# Designing a minibinder for the 7SK snRNA methylphosphate capping enzyme

The binder covers a largely helical surface of the target, where aromatic side chains lie among charged ones and neighboring loops add further contacts. This surface belongs to the Bin3-type SAM domain of the mouse 7SK snRNA methylphosphate capping enzyme. The binder is an 89-residue miniprotein that meets it with its second and third helices.

Target sequence: DVRLRVLKPEWFQGRDVLDLGCNVGHLTLSIACKWGPARMVGLDIDPRLIHSARQNIRHYLSEELRLQAQTSEGDPGTEGEEGTITVRKRSCFPASLTASRGPIAAPQVPLDGADTSVFPNNVVFVTGNYVLDRDELVDAQRPEYDVVLCFSLTKWVHLNWGDEGLKRMFRRIYRHLRPGGILVLEPQPWSSYCKRKSLTETIYKNYFRIQLKPEQFSSYLTSPEVGFSSYELVATPNNTSRGFQRPVYLFHKARS

Starting binder sequence: SELDAVMAKLRREAAETDDPELKEWLEMMIDLFDDFMKMPEEKVRKSGDPEAARKEKREMEDVMAEFLKNELKTKKAELEEKKRERERQ

Folding the sequences together gives this model.
Amino acid sequence: DVRLRVLKPEWFQGRDVLDLGCNVGHLTLSIACKWGPARMVGLDIDPRLIHSARQNIRHYLSEELRLQAQTSEGDPGTEGEEGTITVRKRSCFPASLTASRGPIAAPQVPLDGADTSVFPNNVVFVTGNYVLDRDELVDAQRPEYDVVLCFSLTKWVHLNWGDEGLKRMFRRIYRHLRPGGILVLEPQPWSSYCKRKSLTETIYKNYFRIQLKPEQFSSYLTSPEVGFSSYELVATPNNTSRGFQRPVYLFHKARS
Amino acid sequence: SELDAVMAKLRREAAETDDPELKEWLEMMIDLFDDFMKMPEEKVRKSGDPEAARKEKREMEDVMAEFLKNELKTKKAELEEKKRERERQ
């Protein structure tokens, strides 16, 4: 996943992470599996995508076990130790904590201390619409996350709920982040908004009324209406020879 | 209507321009807006309150006209900036 090249592991280690518009969960699961977040939540409005994302947990869990077997296989002959194939040495202590996360049952023999930050216990997929219908609901949002990811989602929200829905989503993200938290944002460009075959009456009416264009998102997000203290352009994941580029931005919420 | 006037302007410009990027963009916008213009007409035909539906149609057409004028202005400025950039190199 090319998006992993622009993301830094230290953003996620030990953190609570929300992935907005997670689709079938490939990015969500890659981070949860490799970079050690304490809690990873993948959210998507489409229940079929969430069903697939939950099924994909098994795929990533199988890959994790295979990688563990490869590293163990090359080692143990020297000590002659337990000439057994031991893929669960880290799980030898009996602490009973089972977690239901999608379609895959958690390992029955958890690590000492029942560390819920261990994949797959650190990830859950949820069906839902992140866009709230009223400002009062946004005002009630309490901080719950250290990191919010928002990749290739803004166009869809913008067309379906207009400027006001997108602004509510941006304000909710800010309020949902703890002090010191970050938003990682990949907007689609304005030129991509115009597609003939997908337009419903709602999208049609919103499109012609859009005032907050993607090139203005960084100014809006750092304005007093939202409150992010700064942002930076994270390097694009694209090489010029591949023919596509989208900027990825990192927005910072001040610690105080 | 003002939308009809703007669309006529776009069609004239598409026929007259020798800039292939502008021509392609104009043709795309014309096709797109021809499709959009059908929605308000259908709503008037199907409405139980035709006067309210006609008012809504006129309001939407005014919005569409202003949108098109602004998009044309923006696209022309974008293409002119590309032309200047090429000449600097």

Each trial makes one edit to the incumbent, the best design so far, and is judged against it. All structures and binding effects here are computed estimates, and none has been checked by experiment.

1. What does Glu71→Ala do in the binder's third helix? Result: The edit is predicted to be highly damaging. Glu71 lies against the target's Trp190, hydrogen-bonds to it and forms a salt bridge with the target's Lys213. With alanine, the binder cannot be placed reliably on the target, probably because a methyl group supplies neither polar interaction. The starting design remains the incumbent.

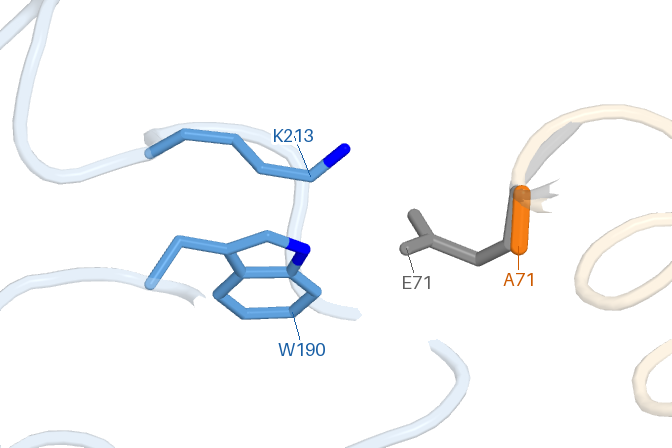
Glu71→Ala is overlaid on the incumbent's pose, with the old side chain gray, the new one orange and the target's Trp190 and Lys213 blue. Dashes in these pictures mark polar contacts in a single prediction; the text counts only contacts that most of the models share.

2. How does Met60→Gln, in the same helix, fare? Result: The modelled interaction gets much weaker. Met60 rests against the target's Tyr204 and Lys205, whereas the glutamine variant has no dependable bound arrangement. The two side chains are similar in length, so the likely problem is a polar amide where a nonpolar tip used to sit. Met60 stays.

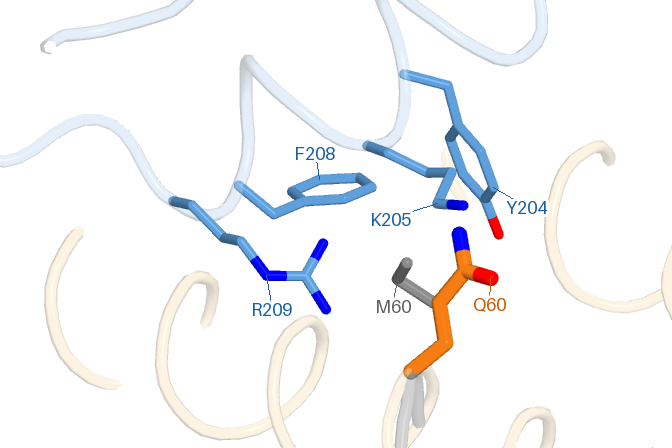
Met60→Gln is overlaid on the incumbent's pose beside the target's Tyr204, Lys205, Phe208 and Arg209.

3. What follows from Val63→Trp, about one turn further along? Result: This variant is predicted to bind far more weakly. The compact valine fits against the target's Phe208 and Arg209. No convincing complex emerges with tryptophan, which suggests that the site lacks room for so large a ring system. Val63 is retained.

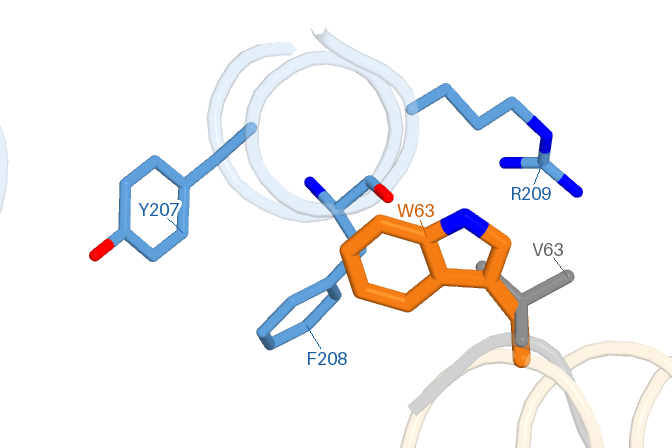
Val63→Trp is overlaid on the incumbent's pose near the target's Tyr207, Phe208 and Arg209.

4. What is the effect of Phe67→Gln, also in the third helix? Result: The change is predicted to be strongly deleterious. Phe67 nestles among the target's aromatic Trp190, Tyr207 and Phe208, and with glutamine the binder's placement becomes uncertain. A flexible amide is presumably a poor substitute for a broad, nonpolar ring. The edit is dropped.

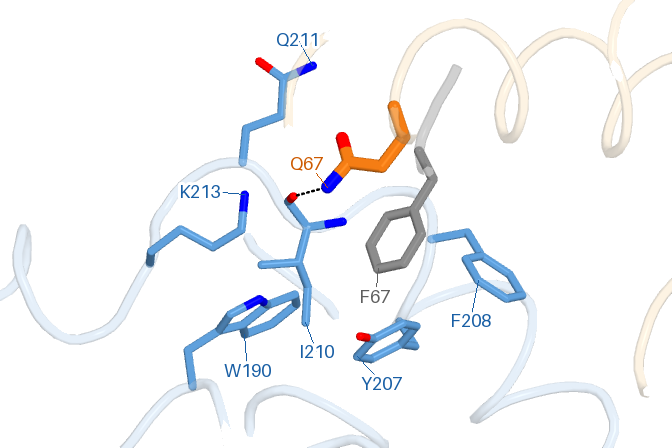
Phe67→Gln is shown with target residues including Trp190, Tyr207 and Phe208.

5. What happens when Glu71→Lys reverses a charge on the binder? Result: Much weaker binding is predicted, with no trustworthy bound structure. Lysine cannot accept a hydrogen bond from the target's Trp190 and would be expected to repel the target's Lys213. Together with the alanine trial, this points to a need for the carboxylate itself. Glu71 stays.

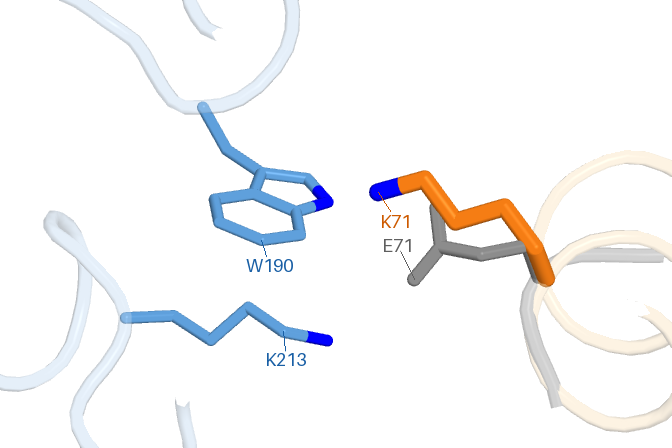
Glu71→Lys is overlaid on the incumbent's pose beside the target's Trp190 and Lys213.

6. How does the binder respond to Phe36→Ala in its second helix? Result: The modelled interaction gets stronger. Phe36 touches the target's Leu199, Tyr204 and Phe208 and makes a backbone hydrogen bond to Tyr204. Alanine keeps only the packing against Tyr204 and Phe208. Meanwhile, the binder's Met39 gains contact with the target's Thr200 and Glu201, and the binder's Met60 loses touch with Tyr204. The smaller side chain may let the helix settle more comfortably. This variant becomes the incumbent.

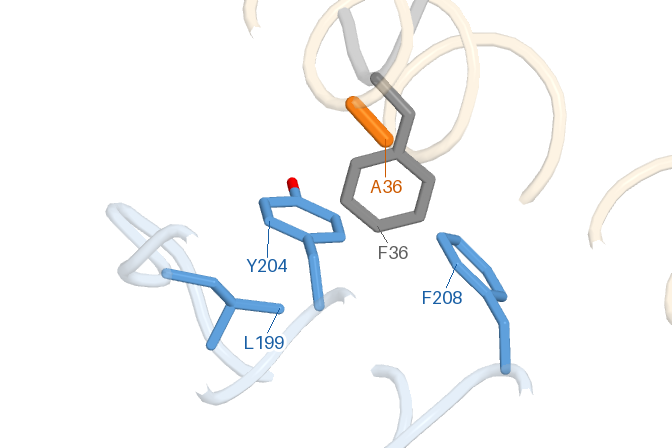
Phe36→Ala is shown with the target's Leu199, Tyr204 and Phe208.

7. What does Met39→Phe do, about a turn along that helix? Result: The edit is predicted to be advantageous. Phenylalanine keeps methionine's contacts with the target's Thr200, Glu201 and Tyr204 and also reaches its Leu199. A rigid ring may cover this meeting of loop and helix more fully. The binder's Glu56 also loses both a salt bridge to the target's Lys205 and a close approach to the like-charged Glu201. Phe39 is carried forward with Ala36.

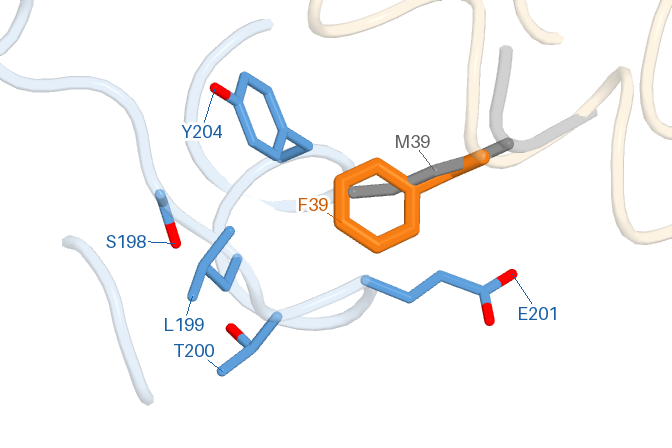
Met39→Phe is shown with the target's Leu199, Thr200, Glu201 and Tyr204.

8. How does Phe67→His, in the third helix, compare with the incumbent? Result: The variant is predicted to bind more weakly. Histidine still meets the target's Trp190, Tyr207 and Phe208, and it adds a hydrogen bond to the backbone of Phe208. That bond apparently does not repay the loss of a larger, more hydrophobic ring, a reading that also fits the glutamine trial. Phe67 stays.

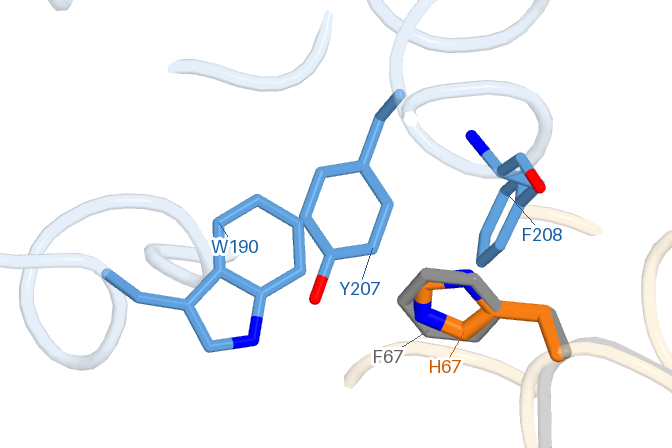
Phe67→His is shown among the target's Trp190, Tyr207 and Phe208.

9. What comes of Phe33→Trp in the second helix? Result: The modelled interaction weakens sharply. Phe33 lies against the target's Phe208, but tryptophan finds no lasting contact with the target. The binder's Phe39 loses the target's Leu199, while the binder's Glu56 returns to the target's Lys205 and Glu201. The larger ring may be hard to accommodate here. The incumbent is unchanged.

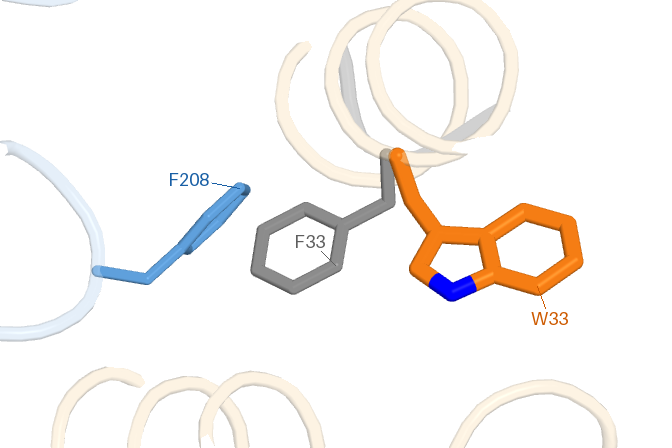
Phe33→Trp is shown with the target's Phe208.

10. What happens when Glu56→Gln removes a charge from the third helix? Result: The edit is predicted to be deleterious. In the incumbent, Glu56 only grazes the target's Lys205, and glutamine makes no consistent contact at all. A longer-range attraction to that lysine may be lost, but the contacts alone do not explain the outcome. Glu56 is kept.

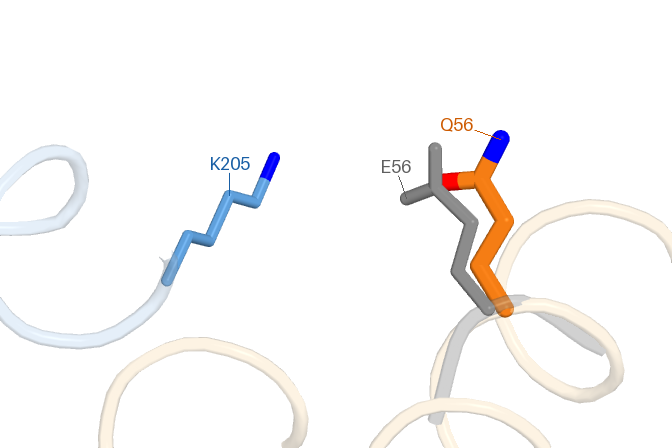
Glu56→Gln is shown with the target's Lys205.

11. How does Phe33→Ser fare in the second helix? Result: This variant is predicted to bind more tightly. Serine only brushes the target's Phe208, where phenylalanine made firm contact, but the binder's Leu32 now reaches the target's Tyr204. The binder's Glu56 and Phe39 change contacts just as they do with Trp33, so those shifts cannot explain the opposite outcomes. Across the three side chains, less bulk seems to allow a better overall fit. Ser33 joins Ala36 and Phe39 in the incumbent.

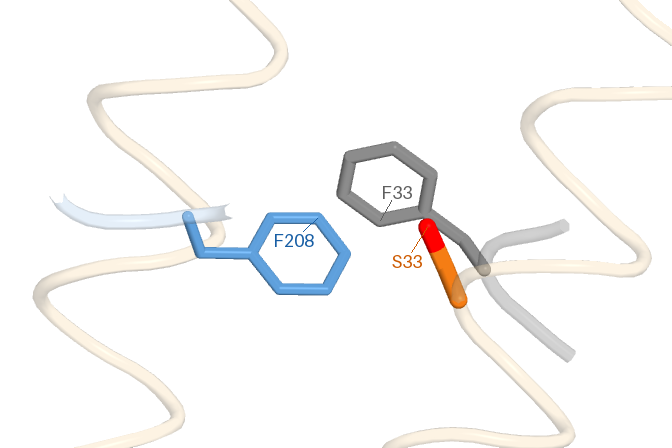
Phe33→Ser is shown with the target's Phe208.

12. What is the effect of Phe39→Tyr, which adds a hydroxyl to this second-helix ring? Result: The change is predicted to be neutral. Tyrosine preserves the contacts with the target's Thr200, Glu201 and Tyr204 and hydrogen-bonds to the backbone of its Leu199. The binder's Asp35 and Met60 also come against Tyr204. The cost of stripping water from the hydroxyl may offset these gains. Phe39 stays.

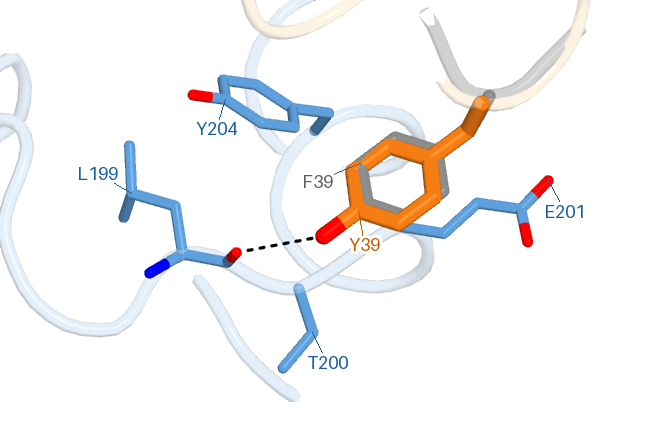
Phe39→Tyr is shown with the target's Leu199, Thr200, Glu201 and Tyr204.

13. What does Met60→Trp do in the third helix? Result: The edit is predicted to be tolerated, with binding about the same. Methionine touches the target's Lys205 and Phe208, while tryptophan keeps Lys205 and trades Phe208 for Glu201 and Tyr204. The binder's Asp35 also gains packing and a hydrogen bond with Tyr204. Given the glutamine trial, nonpolar surface seems to matter more here than exact shape. The incumbent keeps Met60.

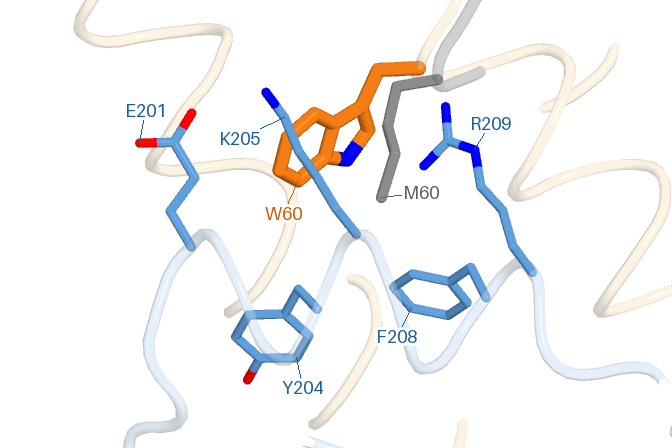
Met60→Trp is shown with the target's Glu201, Tyr204, Lys205, Phe208 and Arg209.

14. How does the binder respond to Asp35→Asn in its second helix? Result: The modelled interaction is essentially unchanged. Aspartate only skims the target's Tyr204, and asparagine is similarly marginal against Tyr204 and the target's Arg196. The binder's Asp31 gains packing and a salt bridge with Arg196, and its Met60 reaches Tyr204, but the contacts do not reveal why no benefit follows. Asp35 is retained.

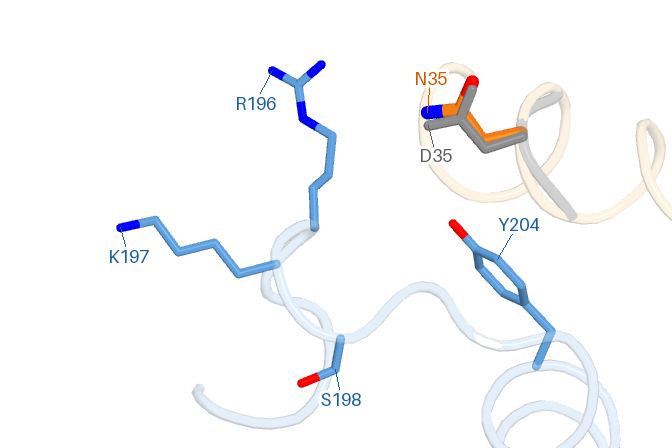
Asp35→Asn is shown with the target's Arg196, Lys197, Ser198 and Tyr204.

The best design overall is that of trial 11, which carries Phe33→Ser, Phe36→Ala and Met39→Phe. It is predicted to bind far more tightly than the starting design, and its interface is modelled with confidence.

Final binder sequence: SELDAVMAKLRREAAETDDPELKEWLEMMIDLSDDAMKFPEEKVRKSGDPEAARKEKREMEDVMAEFLKNELKTKKAELEEKKRERERQ

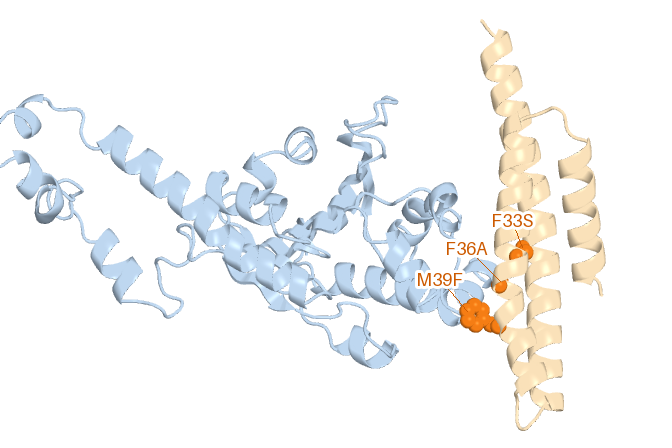
The whole final complex is shown with the target pale blue, the binder pale orange and the side chains that differ from the start as orange spheres.

The predictions favor a binder that covers the target's Trp190, Tyr204, Tyr207 and Phe208 with well-fitted, mostly nonpolar side chains. On the binder's third helix, that means phenylalanine at 67, a compact residue such as valine at 63, and methionine or tryptophan at 60. Glutamate is favored at 71, facing the target's Trp190 and Lys213, and at 56, near the target's Lys205.

On the binder's second helix, the predictions favor small side chains at 33 and 36 and an aromatic ring at 39, while 35 accepts aspartate or asparagine. They argue against tryptophan at 33 or 63, polar replacements at 60 or 67, and removing either favored glutamate. An added hydrogen bond is no assurance of tighter predicted binding on this surface, where the size and chemical character of each side chain appear to count for more.